Scientist: The target is dephospho-CoA kinase from Eubacteriales: MITVAITGGIGSGKSTVTEYLISLGFIVVDADAISRQMTAPAGDAIPYIREHFGSSYILEDGSMDREAMRALVYTDSKALKILEKGTTEAVIQRIDKIKSDALNSGFKVIFFDIPLLFEKNQQDNYDFVWLITADYNTRLKRVMLRDAIDKESIEKIMQVQKTDDFKKKEADIIISNDGTLDELYTSIDKILKNCSLL

The starting nanobody, numbered sequentially, is: DVQLVESGGGLVQPGGSLRLSCAASGDIFRTYEMGWYRQAPGKQRELVATIDKYGSINYADSVKGRFTISRDNAKNTVYLQMNSLRPEDTAVYYCNADWGYSILYSVEYWGQGTLVTVSS

Modelled complex:
Amino acid sequence: MITVAITGGIGSGKSTVTEYLISLGFIVVDADAISRQMTAPAGDAIPYIREHFGSSYILEDGSMDREAMRALVYTDSKALKILEKGTTEAVIQRIDKIKSDALNSGFKVIFFDIPLLFEKNQQDNYDFVWLITADYNTRLKRVMLRDAIDKESIEKIMQVQKTDDFKKKEADIIISNDGTLDELYTSIDKILKNCSLL
Amino acid sequence: DVQLVESGGGLVQPGGSLRLSCAASGDIFRTYEMGWYRQAPGKQRELVATIDKYGSINYADSVKGRFTISRDNAKNTVYLQMNSLRPEDTAVYYCNADWGYSILYSVEYWGQGTLVTVSS
């Protein structure tokens, strides 16, 4: 089973790539959704959070207090490591289950959508990394025209993202999304054929 | 603002079926993970099922094989088909929409809930 992480900065058009892969019959997993599930009400990491951080970090609905946890780990690197260990172990077990189910169904590859892959230093957890890029003007136009995300939230995400130059050095495949949809789809088709994935 | 409205709850006998619906007030399914949670009297809220923006589904072990989550993007509606209902499935069922770039950067919405009662 081959694992591919797909990443890219906001406005790069990553969702267009993932939707195309789904239309071709591939499995795409939202890895951030899995991580959030671990700390949702009755999430697999909630007992770990309660044990290591205390009940003051558990909200009335049984979920982790994400705002309080973010404030803690921003200033306390030991707390961040503790949080990451428990949540990462839970995520890995869920991903292993997904891999097993996909293998039993005859799939050769799973794609994972991970917008902050490099920022979280998770690139080594996957067999291959695909980076979706677009120039600044193209990205800005896409965000302004298509997303119901306010400018302040966009700027916050961009401030925490590493540079494209860094990411290009670390990615296995770079897919430029500066042109038409047909050009993008042709690039993806070439990559899939070269990897014998169809 | 995203608004979620559940419907389809009611009284049903053991072994019966119900279909819950959750209508969203916007085109959110390209962005948000959708889910059903439930809370029985005196108990903590628990996961029932989720479906992410790509259609990947997760079920709680207690409902696997009996419940089916699905969605209709054209109607902005997520469904929970509940079969072979048991008294222990009695709860208020909540619809959830969740988005973010990790466990620390997220936005979530909850519906008001719909009551499901399973008794003879």
């Amino acid at each position: 089973m081959i694992t591919v992480a797909i990443t890219g900065g906001i406005g790069s058009g990553k969702s267009t790539v993932t939707e195309y892969l789904i239309s071709l019959g591939f499995i795409v997993v939202d890895a951030d959704a899995i991580s959030r599930q671990m700390t949702a009400p009755a999430g697999d990491a909630i007992p770990y959070i309660r044990e290591h951080f205390g009940s003051s970090y558990i909200l009335e609905d049984g979920s982790m207090d994400r705002e309080a946890m973010r404030a803690l780990v921003y200033t306390d690197s030991k707390a961040l490591k503790i949080l990451e260990k428990g949540t990462t172990e839970a995520v890995i077990q869920r991903i292993d289950k997904i891999k097993s189910d996909a293998l039993n169904s005859g799939f050769k590859v799973i794609f994972f959508d991970i917008p902050l892959l490099f920022e979280k230093n998770q690139q080594d957890n996957y067999d291959f990394v695909w980076l979706i890029t677009a120039d600044y003007n193209t990205r800005l136009k896409r965000v302004m025209l298509r997303d119901a995300i306010d400018k302040e939230s966009i700027e916050k995400i961009m401030q925490v993202q590493k540079t494209d130059d860094f990411k290009k050095k670390e990615a296995d495949i770079i897919i430029s999304n500066d042109g038409t949809l047909d050009e993008l789809y042709t690039s993806i088709d070439k990559i899939l054929k070269n990897c014998s994935l169809l | 603002d995203v608004q979620l409205v559940e419907s389809g709850g009611g009284l049903v006998q053991p072994g019966g079926s119900l279909r819950l619906s959750c209508a969203a007030s916007g085109d959110i399914f390209r962005t948000y993970e959708m889910g059903w949670y439930r809370q029985a009297p005196g108990k903590q809220r628990e996961l029932v099922a989720t479906i992410d923006k790509y259609g990947s589904i997760n079920y709680a072990d207690s409902v696997k094989g009996r419940f089916t989550i699905s969605r209709d993007n054209a109607k902005n509606t997520v469904y929970l088909q509940m079969n072979s209902l048991r008294p222990e499935d009695t709860a208020v069922y909540y619809c959830n929409a969740d988005w973010g770039y990790s466990i620390l950067y997220s936005v979530e919405y909850w519906g008001q809930g719909t009551l499901v009662t399973v008794s003879s």

Colleague: All structures and outcomes here are computed, with no experiment behind them.

Scientist: How does a binder with tyrosine in place of Asn58 and alanine in place of Tyr101 rank against the start?

Colleague: Above it in predicted binding, so both mutations stay. In CDR2, Asn58 only grazes the target, whereas tyrosine lies against target Arg94 and Lys97, hydrogen-bonding to the latter. In CDR3, alanine gives up packing on target Pro115, Leu116 and Ile157. Salt bridges also change elsewhere, and neither mutation can be credited alone.

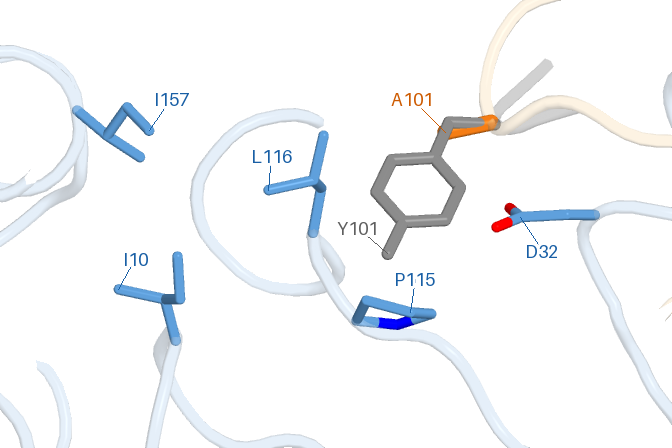
Alanine in place of Tyr101 near target Pro115, Leu116 and Ile157, with the old side chain gray, the new orange and target residues blue. Dashes in these pictures mark polar contacts in a single prediction; the text counts only contacts that most of the models share.

Scientist: With glycine in place of Tyr58 and leucine in place of Tyr105, how well does it bind?

Colleague: Far less well, the predictions say, with no reliable placement on the target. The mutations remove one ring from target Arg94 and Lys97 and another, in CDR3, from target Arg70. Either loss could be responsible.

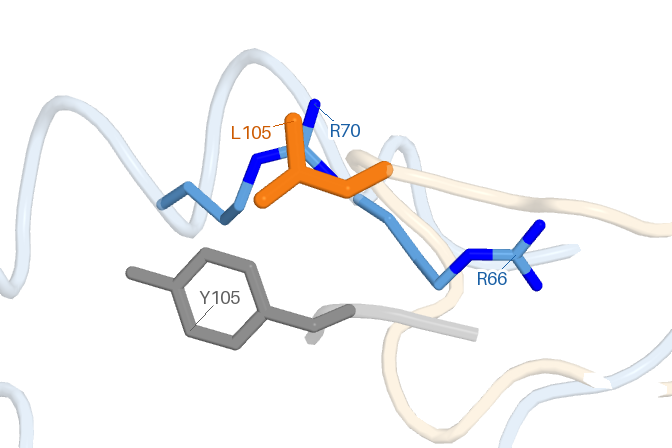
Leucine in place of Tyr105, overlaid on the earlier pose near target Arg66 and Arg70.

Scientist: Would tryptophan in place of Gly100 disrupt binding?

Colleague: Yes, predicted binding suffers badly, and no convincing complex emerges. This CDR3 glycine hydrogen-bonds through its backbone to target Arg36, an approach that may leave no room for a bulky ring.

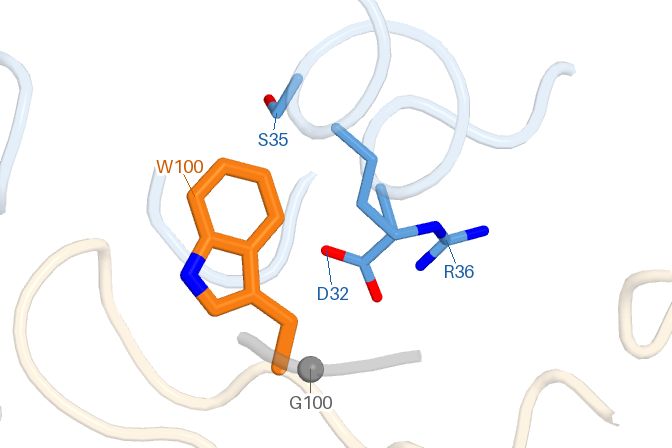
Tryptophan in place of Gly100, with target Asp32, Ser35 and Arg36.

Scientist: Is affinity likely to rise or fall with isoleucine in place of Tyr54 and aspartate in place of Trp99?

Colleague: It is expected to fall steeply, and the pose becomes uncertain. Tyr54 in CDR2 hydrogen-bonds to target Thr18 and Asp113 and nestles against Ile22, Val28 and Asp30. Isoleucine's side chain cannot make those bonds. Trp99 merely brushes target Arg36, but a charge there could also hurt.

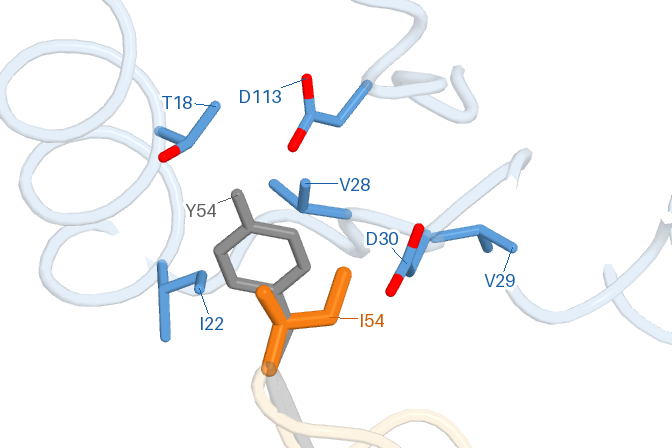
Isoleucine in place of Tyr54, overlaid on the earlier pose near target Thr18, Ile22 and Asp113.

Scientist: Does serine in place of Trp99, with leucine in place of Val107, weaken binding?

Colleague: No, modelled binding strengthens, making this the best design so far. The contacts don't explain why: in CDR3, position 99 still just skims target Arg36, and neither residue at 107 has a steady partner.

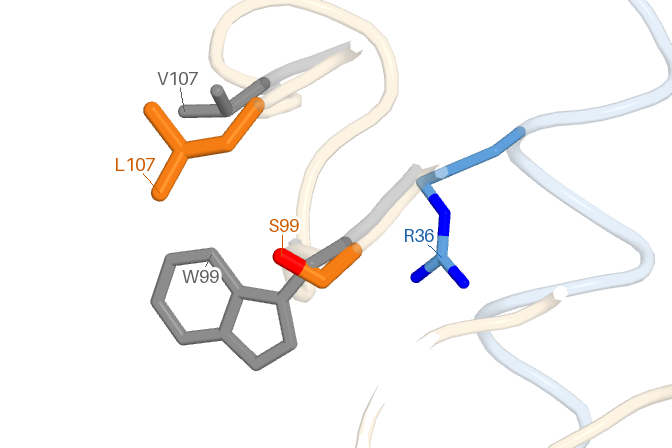
Serine in place of Trp99 and leucine in place of Val107, with target Arg36.

Scientist: Where does glutamate in place of Asp98 rank against that design?

Colleague: Higher in the predictions, and it is kept. This CDR3 residue still rests against target Arg36, but its salt bridge moves from Arg36 to Arg66, plausibly through longer reach. The binder shifts, its Arg30 pairing with target Glu19 and its Glu33 leaving target Gln37 for Arg36.

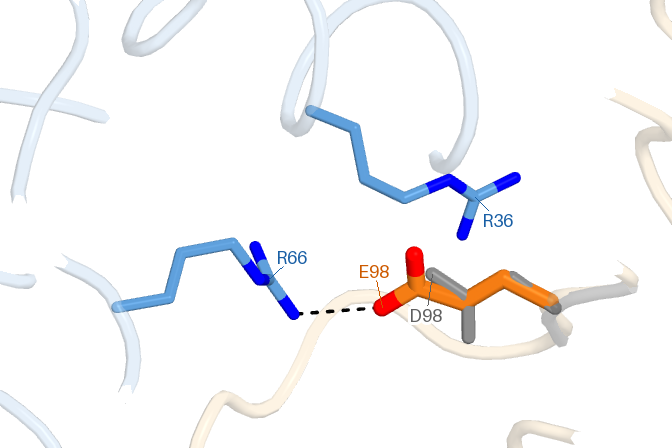
Glutamate in place of Asp98 near target Arg36 and Arg66, with the old binder overlaid on the new pose.

Scientist: How does binding fare with histidine in place of Tyr54 and glycine in place of Leu104?

Colleague: It is predicted to be much poorer, without a dependable pose. Histidine may be too short for tyrosine's bonds to target Thr18 and Asp113, while glycine removes CDR3's hydrophobic contact with target Val73 and Tyr74. This step cannot separate the two.

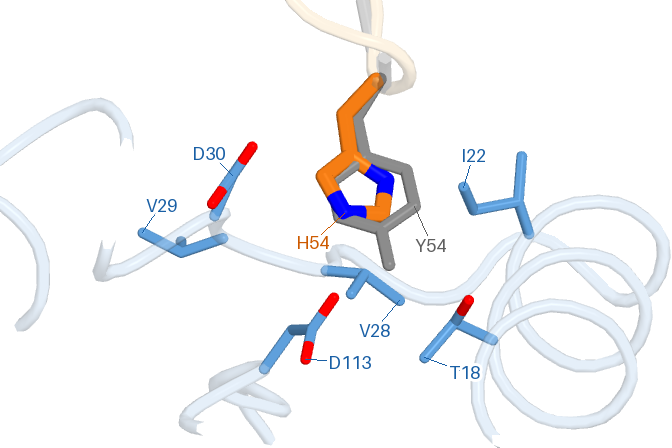
Histidine in place of Tyr54, overlaid on the earlier pose near target Thr18, Val28 and Asp113.

Scientist: Would aspartate in place of Ser99, on its own, disturb binding?

Colleague: Yes, severely in the prediction, which finds no trustworthy complex. Serine hardly touches target Arg36, so lost contacts don't explain it. Perhaps a carboxylate is costly to shield from water here, or is repelled by the binder's neighbouring Glu98.

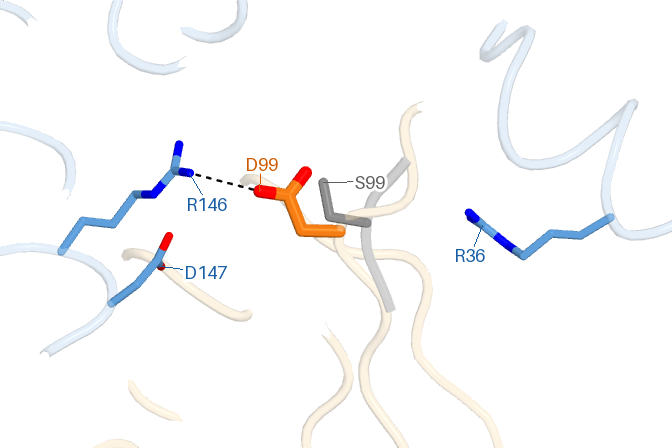
Aspartate in place of Ser99, with target Arg36, Arg146 and Asp147.

Scientist: Should serine in place of Asp27 gain or lose affinity?

Colleague: Likely neither; computed affinity holds, and Asp27 stays. Both residues only graze target Arg146 from CDR1, suggesting that this charge contributes little.

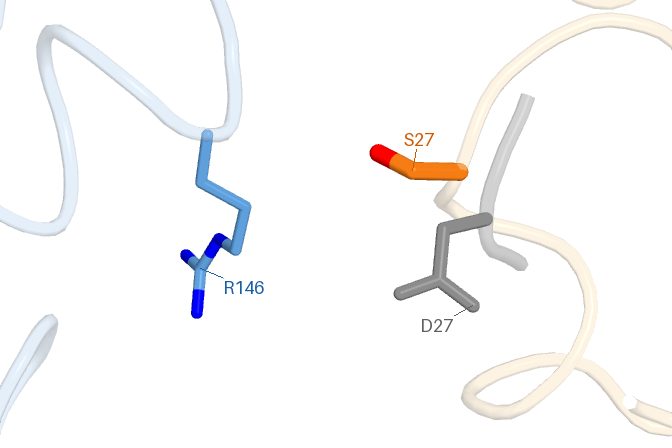
Serine in place of Asp27, with target Arg146.

Scientist: Does tyrosine in place of Ser99 weaken binding?

Colleague: No, it strengthens predicted binding and joins the best design so far. Where serine skims target Arg36, tyrosine settles against target Ile10, and that hydrophobic contact probably helps. Size alone seems insufficient, since tryptophan lacks this contact in the earlier designs.

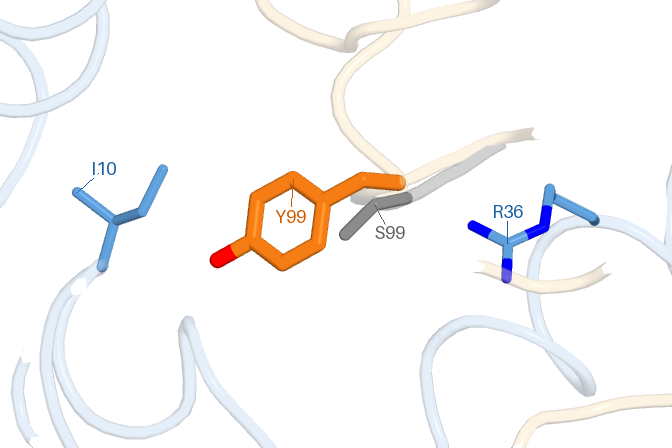
Tyrosine in place of Ser99, with target Ile10 and Arg36.

Scientist: How should I rank glutamate in place of Tyr99 together with tyrosine in place of Ala101?

Colleague: Far below the best design so far in predicted binding. Glutamate loses target Ile10, while residue 101 trades target Asp32 for packing on Pro115 and a backbone hydrogen bond to Lys120. The pose shifts, and binder Arg30 loses its bond to target Thr16. An acid at 99 is again suspect, though not isolated here.

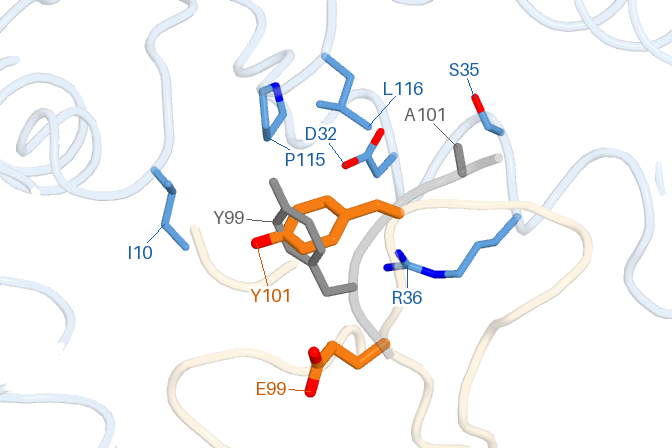
Glutamate in place of Tyr99 and tyrosine in place of Ala101, with target Ile10, Asp32, Arg36 and Pro115.

Scientist: With leucine in place of Tyr99 and lysine in place of Leu104, how well does it bind?

Colleague: Much less well, as modelled. Leucine misses target Ile10, and lysine keeps target Tyr74 but loses Val73. Binder Arg30 also gives up its bond to target Thr16 and its packing on Glu19. Thinner hydrophobic contact at either mutated site could be the cause.

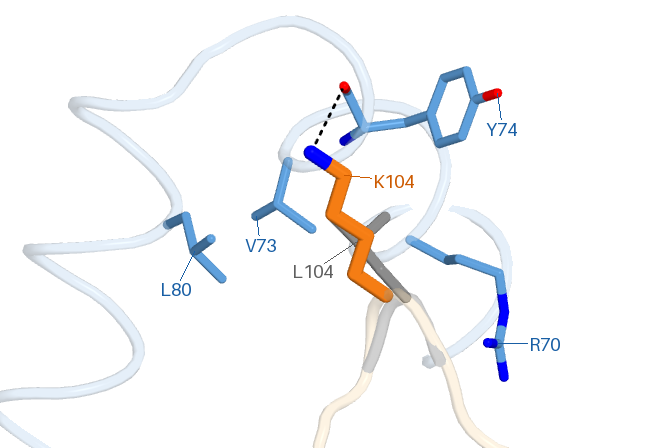
Lysine in place of Leu104, with target Arg70, Val73, Tyr74 and Leu80.

Scientist: Would tyrosine in place of Arg30 disrupt binding?

Colleague: No, predicted binding looks undisturbed, though Arg30 is retained. This CDR1 arginine bonds to target Thr16 and forms a salt bridge with Glu19, but sits near the target's positive Arg146. Tyrosine lies against Glu19 and Arg146, so relief from repulsion may offset the lost bonds.

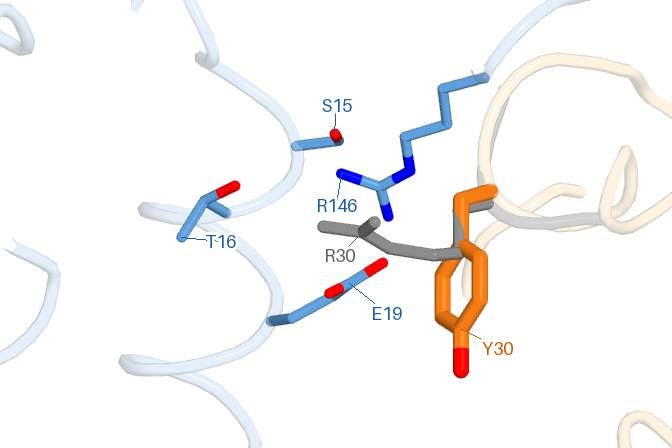
Tyrosine in place of Arg30, with target Thr16, Glu19 and Arg146.

Scientist: Is leucine in place of Ile103 likely to raise or lower affinity?

Colleague: Expected affinity is about level, so isoleucine stays. Leucine exchanges target Leu83 for Met64 and Met69, while preserving contact with Arg66 and the backbone hydrogen bond to Arg70. Either hydrophobic shape seems to suit this CDR3 position.

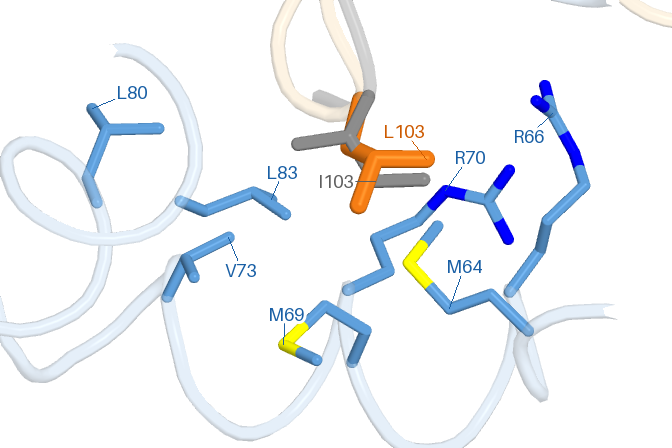
Leucine in place of Ile103, with target Met64, Met69, Arg70 and Leu83.

Scientist: Does serine in place of Glu98 weaken binding?

Colleague: Yes, predicted binding drops, and Glu98 stays. Serine still meets target Arg36 but cannot form the salt bridge to Arg66. Binder Glu108 also loses its bridge to target Arg70, and binder Tyr58 leaves target Gln37 and Ala40. This arginine-rich patch appears to prefer a long acidic partner.

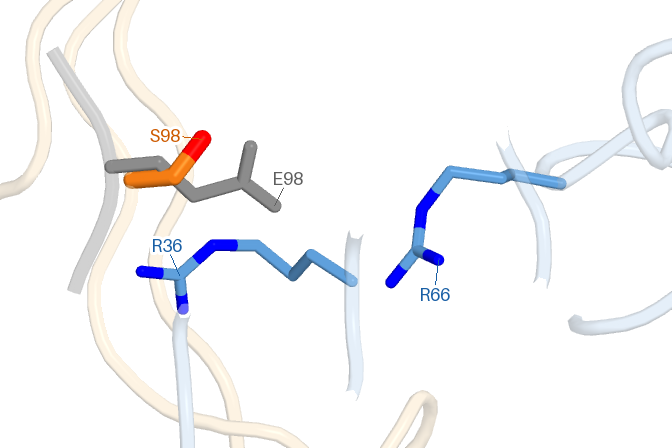
Serine in place of Glu98, with target Arg36 and Arg66.

Scientist: Which design comes out best overall?

Colleague: The one carrying Tyr58, Glu98, Tyr99, Ala101 and Leu107. It ranks far above the start, with a confidently predicted interface: DVQLVESGGGLVQPGGSLRLSCAASGDIFRTYEMGWYRQAPGKQRELVATIDKYGSIYYADSVKGRFTISRDNAKNTVYLQMNSLRPEDTAVYYCNAEYGASILYSLEYWGQGTLVTVSS

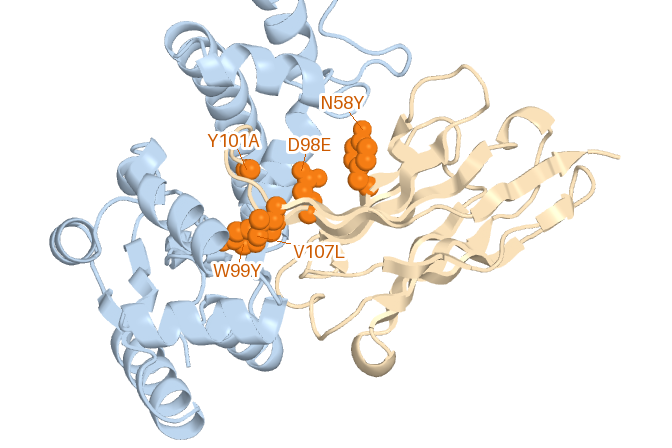
The whole final complex, with the target pale blue, the binder pale orange and side chains that differ from the start as orange spheres.

Scientist: So what does this target want from a binder?

Colleague: The predictions favor acids facing its arginines: binder Glu98 at target Arg66, supported by Glu108 and Glu33. They also favor binder Tyr99 against target Ile10, glycine at 100 beside target Arg36, and isoleucine or leucine at 103.

Binder Tyr54 bonding to target Thr18 and Asp113, Tyr58 now against target Gln37 and Ala40, and Leu104 against target Val73 and Tyr74 look worth keeping, although they change only in paired mutations. Positions 27 and 30 show some tolerance. The predictions argue against an acid at 99, bulk at 100, a short side chain at 98, and stripping away those aromatic and hydrophobic contacts.